Scientist: The target is a bacterial pyruvate kinase C-terminal domain-containing protein: MKVLWFEGPGPENTEATLRAARERAGELGIRYLVVATSTGRTGLKATEIFRGTGISVVCVTLHAGLWKKYCSPDPEVVRKAEGMGAKFLTATHSLMGNVEAAIKERFGGLPPVELIAHTLYLFSQGTKVAVEVAVMAADAGLIPVDEDVISVAGTDSGADTALVLKPAYSTDFFGLKVREVLAMPR

The starting minibinder is: SLEEKFERAFREMFPIMERLLREVAEEAGAGDNPSDDLQDEIFNEAFKRAEKDKPRVRKKYGMSEDDIDDFMEWLRYKARRKFLGNRPVPF

Backbone model:
Amino acid sequence: MKVLWFEGPGPENTEATLRAARERAGELGIRYLVVATSTGRTGLKATEIFRGTGISVVCVTLHAGLWKKYCSPDPEVVRKAEGMGAKFLTATHSLMGNVEAAIKERFGGLPPVELIAHTLYLFSQGTKVAVEVAVMAADAGLIPVDEDVISVAGTDSGADTALVLKPAYSTDFFGLKVREVLAMPR
Amino acid sequence: SLEEKFERAFREMFPIMERLLREVAEEAGAGDNPSDDLQDEIFNEAFKRAEKDKPRVRKKYGMSEDDIDDFMEWLRYKARRKFLGNRPVPF
């Protein structure tokens, strides 16, 4: 299996990323897809592309405290995806934009989980987010931690990174394993 | 091609985004060095205003409903990186 390397990050890579994920999911018998989505559009596209596969699609949004600053889920898009069987999760982020951000704002310094997040950015922004949303979905009880899943995310919006990974609860973060890179920007 | 439509639409919409950013920043009373949060709020408001051109741009460049939504997402992405730099967003 060859990794799909994009010339650059960004949402123009969304369909290619999701189709690579679908193909590999079929080959590996993957039962769960986790997708980061801001407005819900990436989540809806994922649900549409994965229709008929029997794979459970879990869409993870920004927590509500960030909606005004960045993007909020579009209710019509969310309802359409949920009508097709997708599940949506809005919760505290596992790596960035959480209590550690408040600590940094008030007291300064480099929070330890933020350092983890920046280390994952070395691969791509989508790598950090794909790991983050998988941990969020596991903590919410929406995916198991004892089988591999595919997690998909991107850069600011859309998708440009897809990983096969063994998830972990946040309290067991270093038990998470990245098994395969399916797609990633150079 | 769709790529050509996006590039042509971008050439029109990028200066409009730039103008809207200046207008919103002025309305917000932003100085020379606004906080990151204020910059993000200015950008988000400016982009909401640019979305008012969505029906016109769709018609002018012959885009489908899905294509214009993809274009607006791409415009937002390109404009954000140009005007706010490579500062990561949470998702």

Colleague: All structures and binding outcomes here are computed predictions, not measurements.

Scientist: The first round makes V89N and P90F in the binder's tail loop, where V89 rests against target Y70 and D156, and P90 against target L66 and Y70. Does binding improve over the starting design?

Colleague: No, predicted binding declines, so neither is kept. The N89 backbone hydrogen-bonds to target Y121, but the valine's packing is gone. F90 retains the proline's partners, adds target G97, and bonds through its backbone to target H93. Losing valine's packing or proline's rigidity may outweigh these gains.

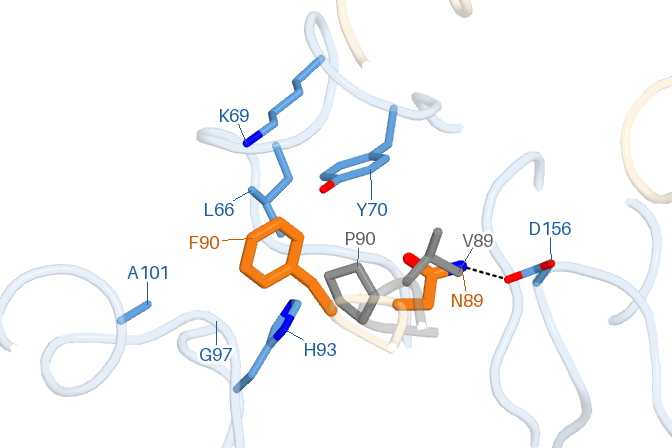
P90F and V89N near target L66, Y70, H93 and D156, with old side chains gray, new ones orange and target residues blue. The close-ups each come from a single predicted structure, whose polar contacts are dashed; the discussion ignores those that don't recur across predictions.

Scientist: Next is D69N in binder helix 3, where the aspartate lies against target R41 and forms a salt bridge with it. Does this variant hold on as well as before?

Colleague: Yes, about as well, by prediction. N69 still touches target R41 without the salt bridge, suggesting that this charge pair adds little. The starting design stays.

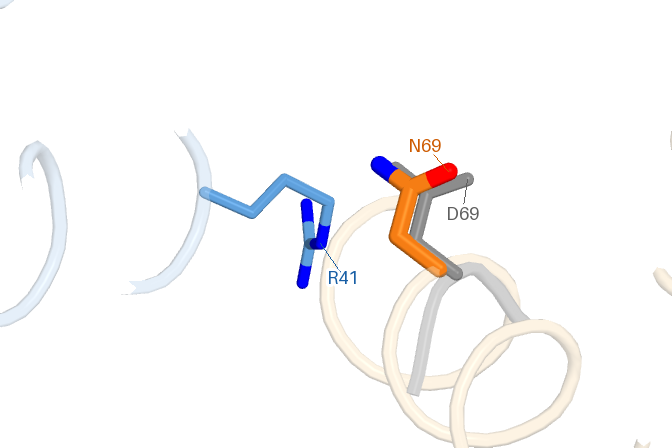
D69N beside target R41.

Scientist: Now come D37S and W74R. In binder helix 2, D37 forms a salt bridge with target K69, while W74 in helix 3 only grazes target P11 and E12. How does this variant compare with the best design so far?

Colleague: It is predicted to bind more tightly, and both mutations carry forward. S37 hydrogen-bonds to target K69 and R74 settles against target E12, although binder D70 loses its salt bridges to target R41 and K45. Arginine plausibly suits its acidic neighbor, but this round cannot separate the two mutations.

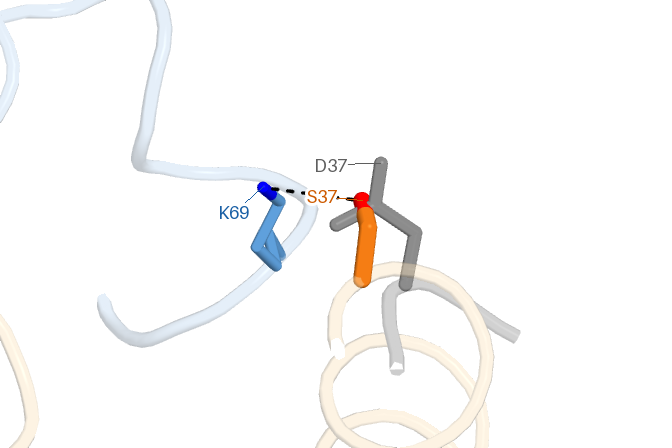
D37S beside target K69.

Scientist: Binder N44, in helix 2, hydrogen-bonds to the backbone of target K68 and Y70 and touches K69 and Y70. Binder P90 sits against target L66 and Y70. Should I expect N44D with P90V to leave binding intact, or change it?

Colleague: Change it, much for the worse in the prediction, and both are dropped. No reliable bound arrangement emerges, so there are no new contacts to read. Aspartate cannot donate hydrogen bonds to backbone carbonyls as asparagine can, and valine may loosen the tail. Either could be responsible.

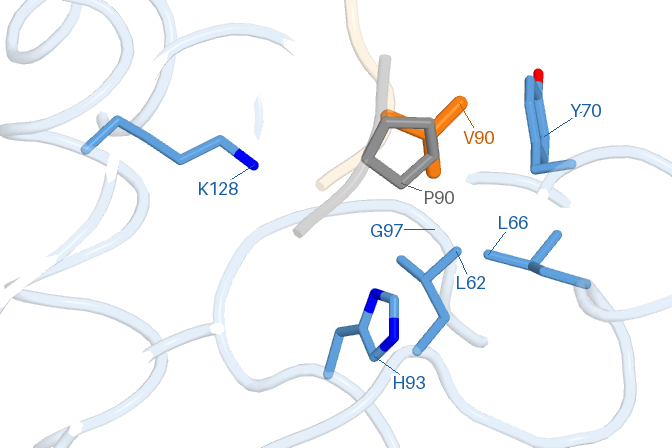
P90V among target L66, Y70, H93 and K128.

Scientist: Suppose N44D is paired with R76I, replacing a helix 3 arginine that leans on target C71. Does that compromise recognition of the target?

Colleague: Yes, predicted recognition suffers severely, and the pair is discarded. Again the binder cannot be placed with confidence. Suspicion falls on N44D, which is common to both rounds, but it never appears alone.

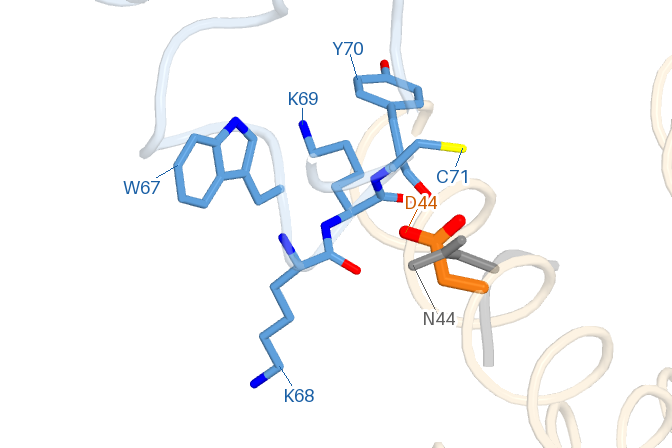
N44D near target K68, K69 and Y70, with the variant laid onto the earlier design's pose.

Scientist: What about N44S at that same backbone-binding position, together with S1G at the binder's N-terminus, which has no lasting target contact? Is binding improved?

Colleague: No, computed binding is on a par, and the best design so far stands. G1 stays out of the interface, while S44 keeps a hydrogen bond to the backbone of target K68. Serine can donate a hydrogen bond, which may be what this position needs.

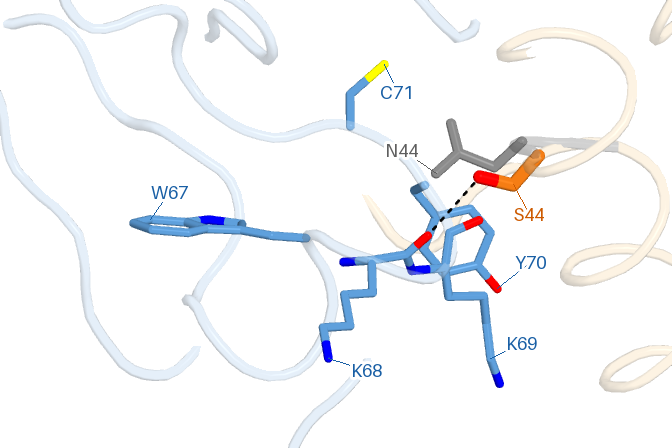
N44S beside the target stretch from W67 to C71.

Scientist: R76E alone reverses the charge of the binder residue resting on target C71. Does the binder still hold on as well?

Colleague: No, it is predicted to hold on far less well, so R76 stays. E76 finds no steady partner. Binder D40 and N44 also stop packing against target K69, and N44 trades its bond to the target's K68 backbone for one to K69. Repulsion from nearby target D156 may unsettle the interface.

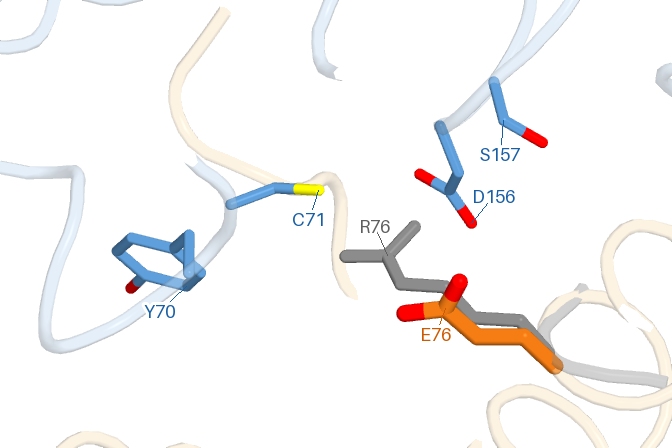
R76E near target Y70, C71, D156 and S157.

Scientist: Further along helix 3, binder R80 only brushes target Y70 and D156. Describe how R80K binds compared with the best design so far.

Colleague: More weakly, according to the prediction, so it is not kept. K80 gains a salt bridge with target D156 and binder F91 reaches target E132, but binder R76 comes away from target C71. That loss may matter, though the contacts give no clear explanation.

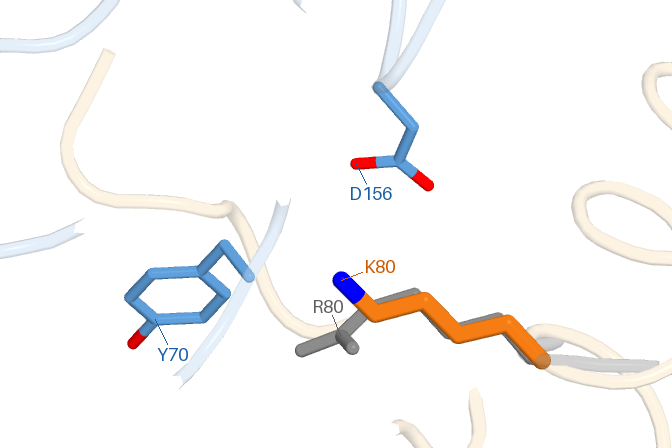
R80K near target Y70 and D156.

Scientist: R74F puts an aromatic ring where the binder's arginine meets target E12. Should I expect binding to stay intact or change?

Colleague: Expect a change for the worse, so R74 remains. F74 makes no persistent target contact, binder R76 loses target C71, and binder Y77 loses target T155. Salt bridges appear from binder D70 to target R41 and K45, and from binder R80 to target D156, without making up the difference. A long, positive side chain seems to suit this spot better than an aromatic one, which fits the earlier W74R round.

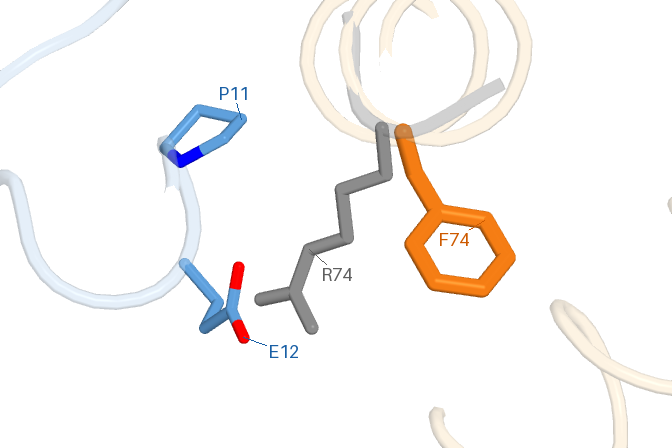
R74F beside target P11 and E12.

Scientist: S37D restores aspartate where the binder's serine hydrogen-bonds to target K69. It comes with L84V, at a helix 3 position without steady target contact. Is recognition compromised?

Colleague: No, modelled recognition is essentially unaffected, and neither is adopted. D37 recovers its salt bridge with target K69, V84 stays off the target, and binder Y77 loses a hydrogen bond to the backbone of target P9. The lysine appears to accept either serine or aspartate as a partner.

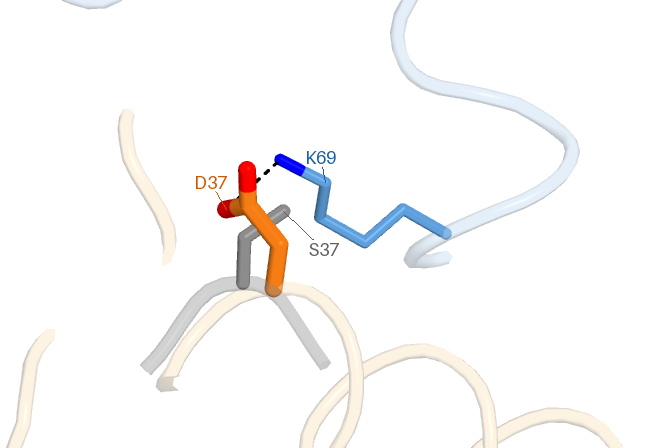
S37D beside target K69.

Scientist: E73N and Y77L both alter helix 3. E73 touches target P11 and S157 and bonds to the G158 backbone. Y77 lies across target G10, P11, T155 and D156 and bonds to the P9 backbone. Does this version improve binding?

Colleague: No, predicted binding falls sharply, and both are rejected. There is no trustworthy bound structure to inspect. The shorter asparagine may not reach the target's backbone, and leucine lacks tyrosine's flat ring and hydroxyl, but their separate effects are unknown.

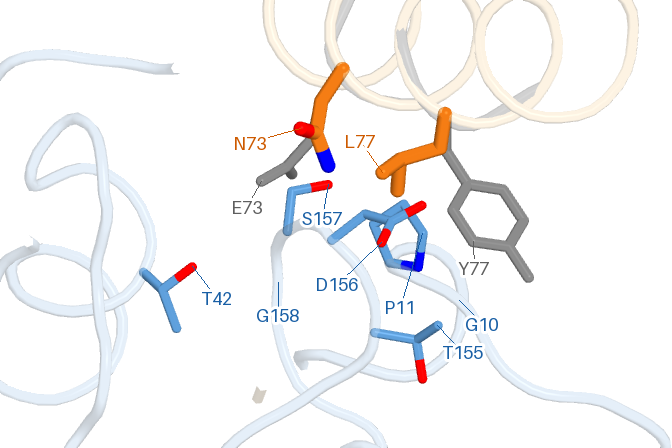
Y77L and E73N near target G10, P11 and T155 to G158, with the variant laid onto the earlier design's pose.

Scientist: S37D comes up again opposite target K69, now with K54M, at a helix 2 position that has no regular target contact. Does this variant hold on as well as before?

Colleague: Yes, and even better in the prediction, making it the best design so far. D37 again pairs with target K69, and M54 has no steady contact. Elsewhere, binder E51 gains a salt bridge with target R41, and binder N44 bonds to the backbone of target W67. Some contacts lapse, including binder D40's hydrogen bond to target Y70, and binder D66 approaches the like-charged target E48. Since S37D made little difference alongside L84V, K54M may help indirectly, though it is not tested alone.

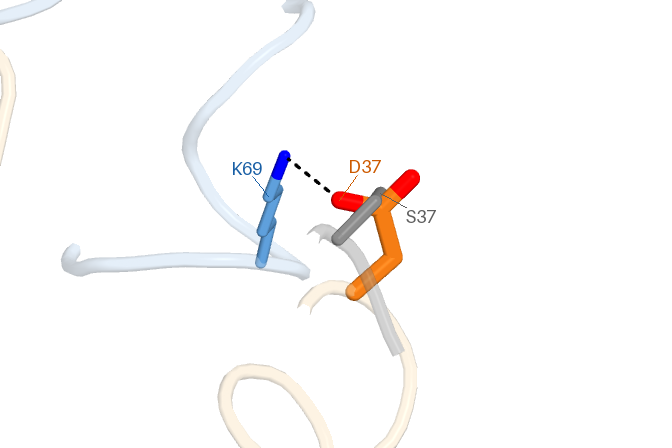
S37D facing target K69.

Scientist: Y77F removes the hydroxyl from the binder tyrosine that bonds to the target's P9 backbone. With it, F91Y adds a hydroxyl to the binder's terminal ring, which nestles among target A36, V60, T61, L62, H93, V129, V133 and M136. How does this variant bind by comparison?

Colleague: Far more weakly, as computed, so neither is kept. F77 retains its packing but loses the hydrogen bond, and Y91 touches only target L62 and H93. Salt bridges from binder E51 and E73 to target R41, and from binder R81 to target D156, also vanish. The largely hydrophobic pocket probably accommodates a hydroxyl poorly, though Y77F may share the blame.

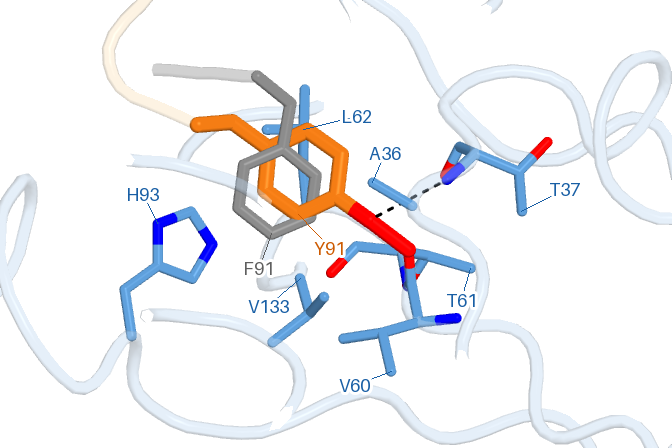
F91Y among target A36, V60, L62, H93 and V133.

Scientist: D69N returns on the current design, again replacing an aspartate salt-bridged to target R41. Should I expect it to leave binding intact, or change it?

Colleague: Change it, for the better by prediction, and it carries forward. N69 stays against target R41, and binder R74 now also reaches target P11. The same mutation was neutral earlier, so context seems to matter. Perhaps, with binder E51 and E73 now pairing with that arginine, another negative charge is surplus.

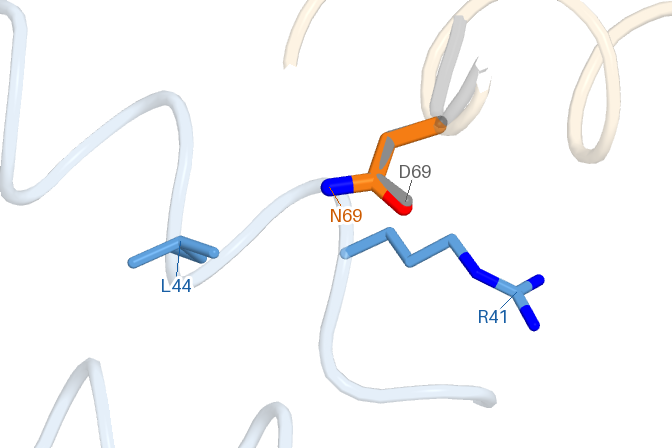
D69N near target R41 and L44.

Scientist: Binder E41, in helix 2, lies against target K68 and K69. Does E41V compromise recognition?

Colleague: No, predicted recognition is about the same, and the mutation is not adopted. V41 keeps contact with target K69 but not K68, suggesting that neither that contact nor the charge contributes much.

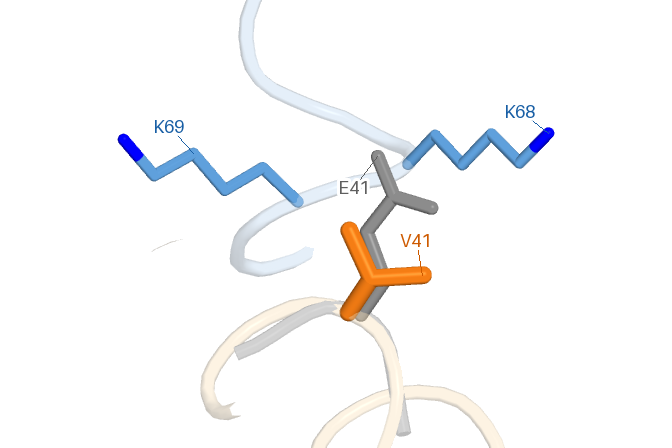
E41V beside target K68 and K69.

Scientist: Which design is best overall?

Colleague: The one carrying K54M, D69N and W74R, with position 37 back to aspartate. It is predicted to bind far better than the start, with a confidently modelled interface: SLEEKFERAFREMFPIMERLLREVAEEAGAGDNPSDDLQDEIFNEAFKRAEKDMPRVRKKYGMSEDDINDFMERLRYKARRKFLGNRPVPF

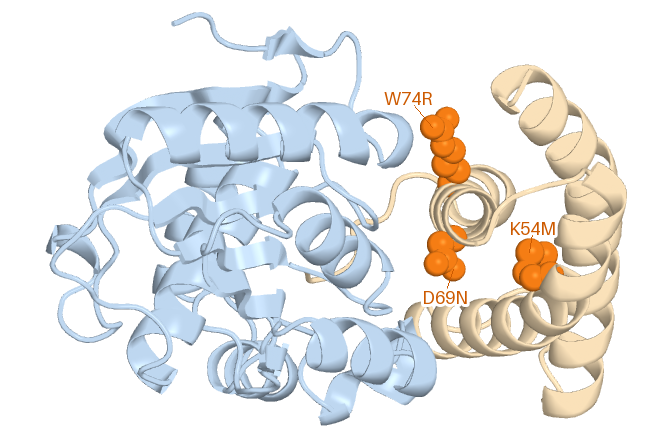
The whole final complex, with the target pale blue, the binder pale orange and side chains that differ from the start as orange spheres.

Scientist: So what does this target want from a binder?

Colleague: In the binder's tail, the predictions favor a nonpolar ring, F91, in the pocket around target V60, V129 and V133, with V89 and P90 against target Y70. In helix 2, they favor a hydrogen-bond donor at 44 for the target backbone around K68, and accept aspartate or serine at 37 opposite target K69.

In helix 3, they favor arginines at 74, by target E12, and at 76 and 80, near target D156. They also favor keeping E73 and Y77 together, near target S157 and P11 respectively, and neutral asparagine at 69 once other acids engage target R41.

The clearest things to avoid are an acid at binder position 76, phenylalanine at 74 and lysine at 80. Paired mutations also caution against aspartate at 44, replacing P90 and adding a hydroxyl at 91. An extra salt bridge is no guarantee of better predicted binding, especially when existing packing is lost.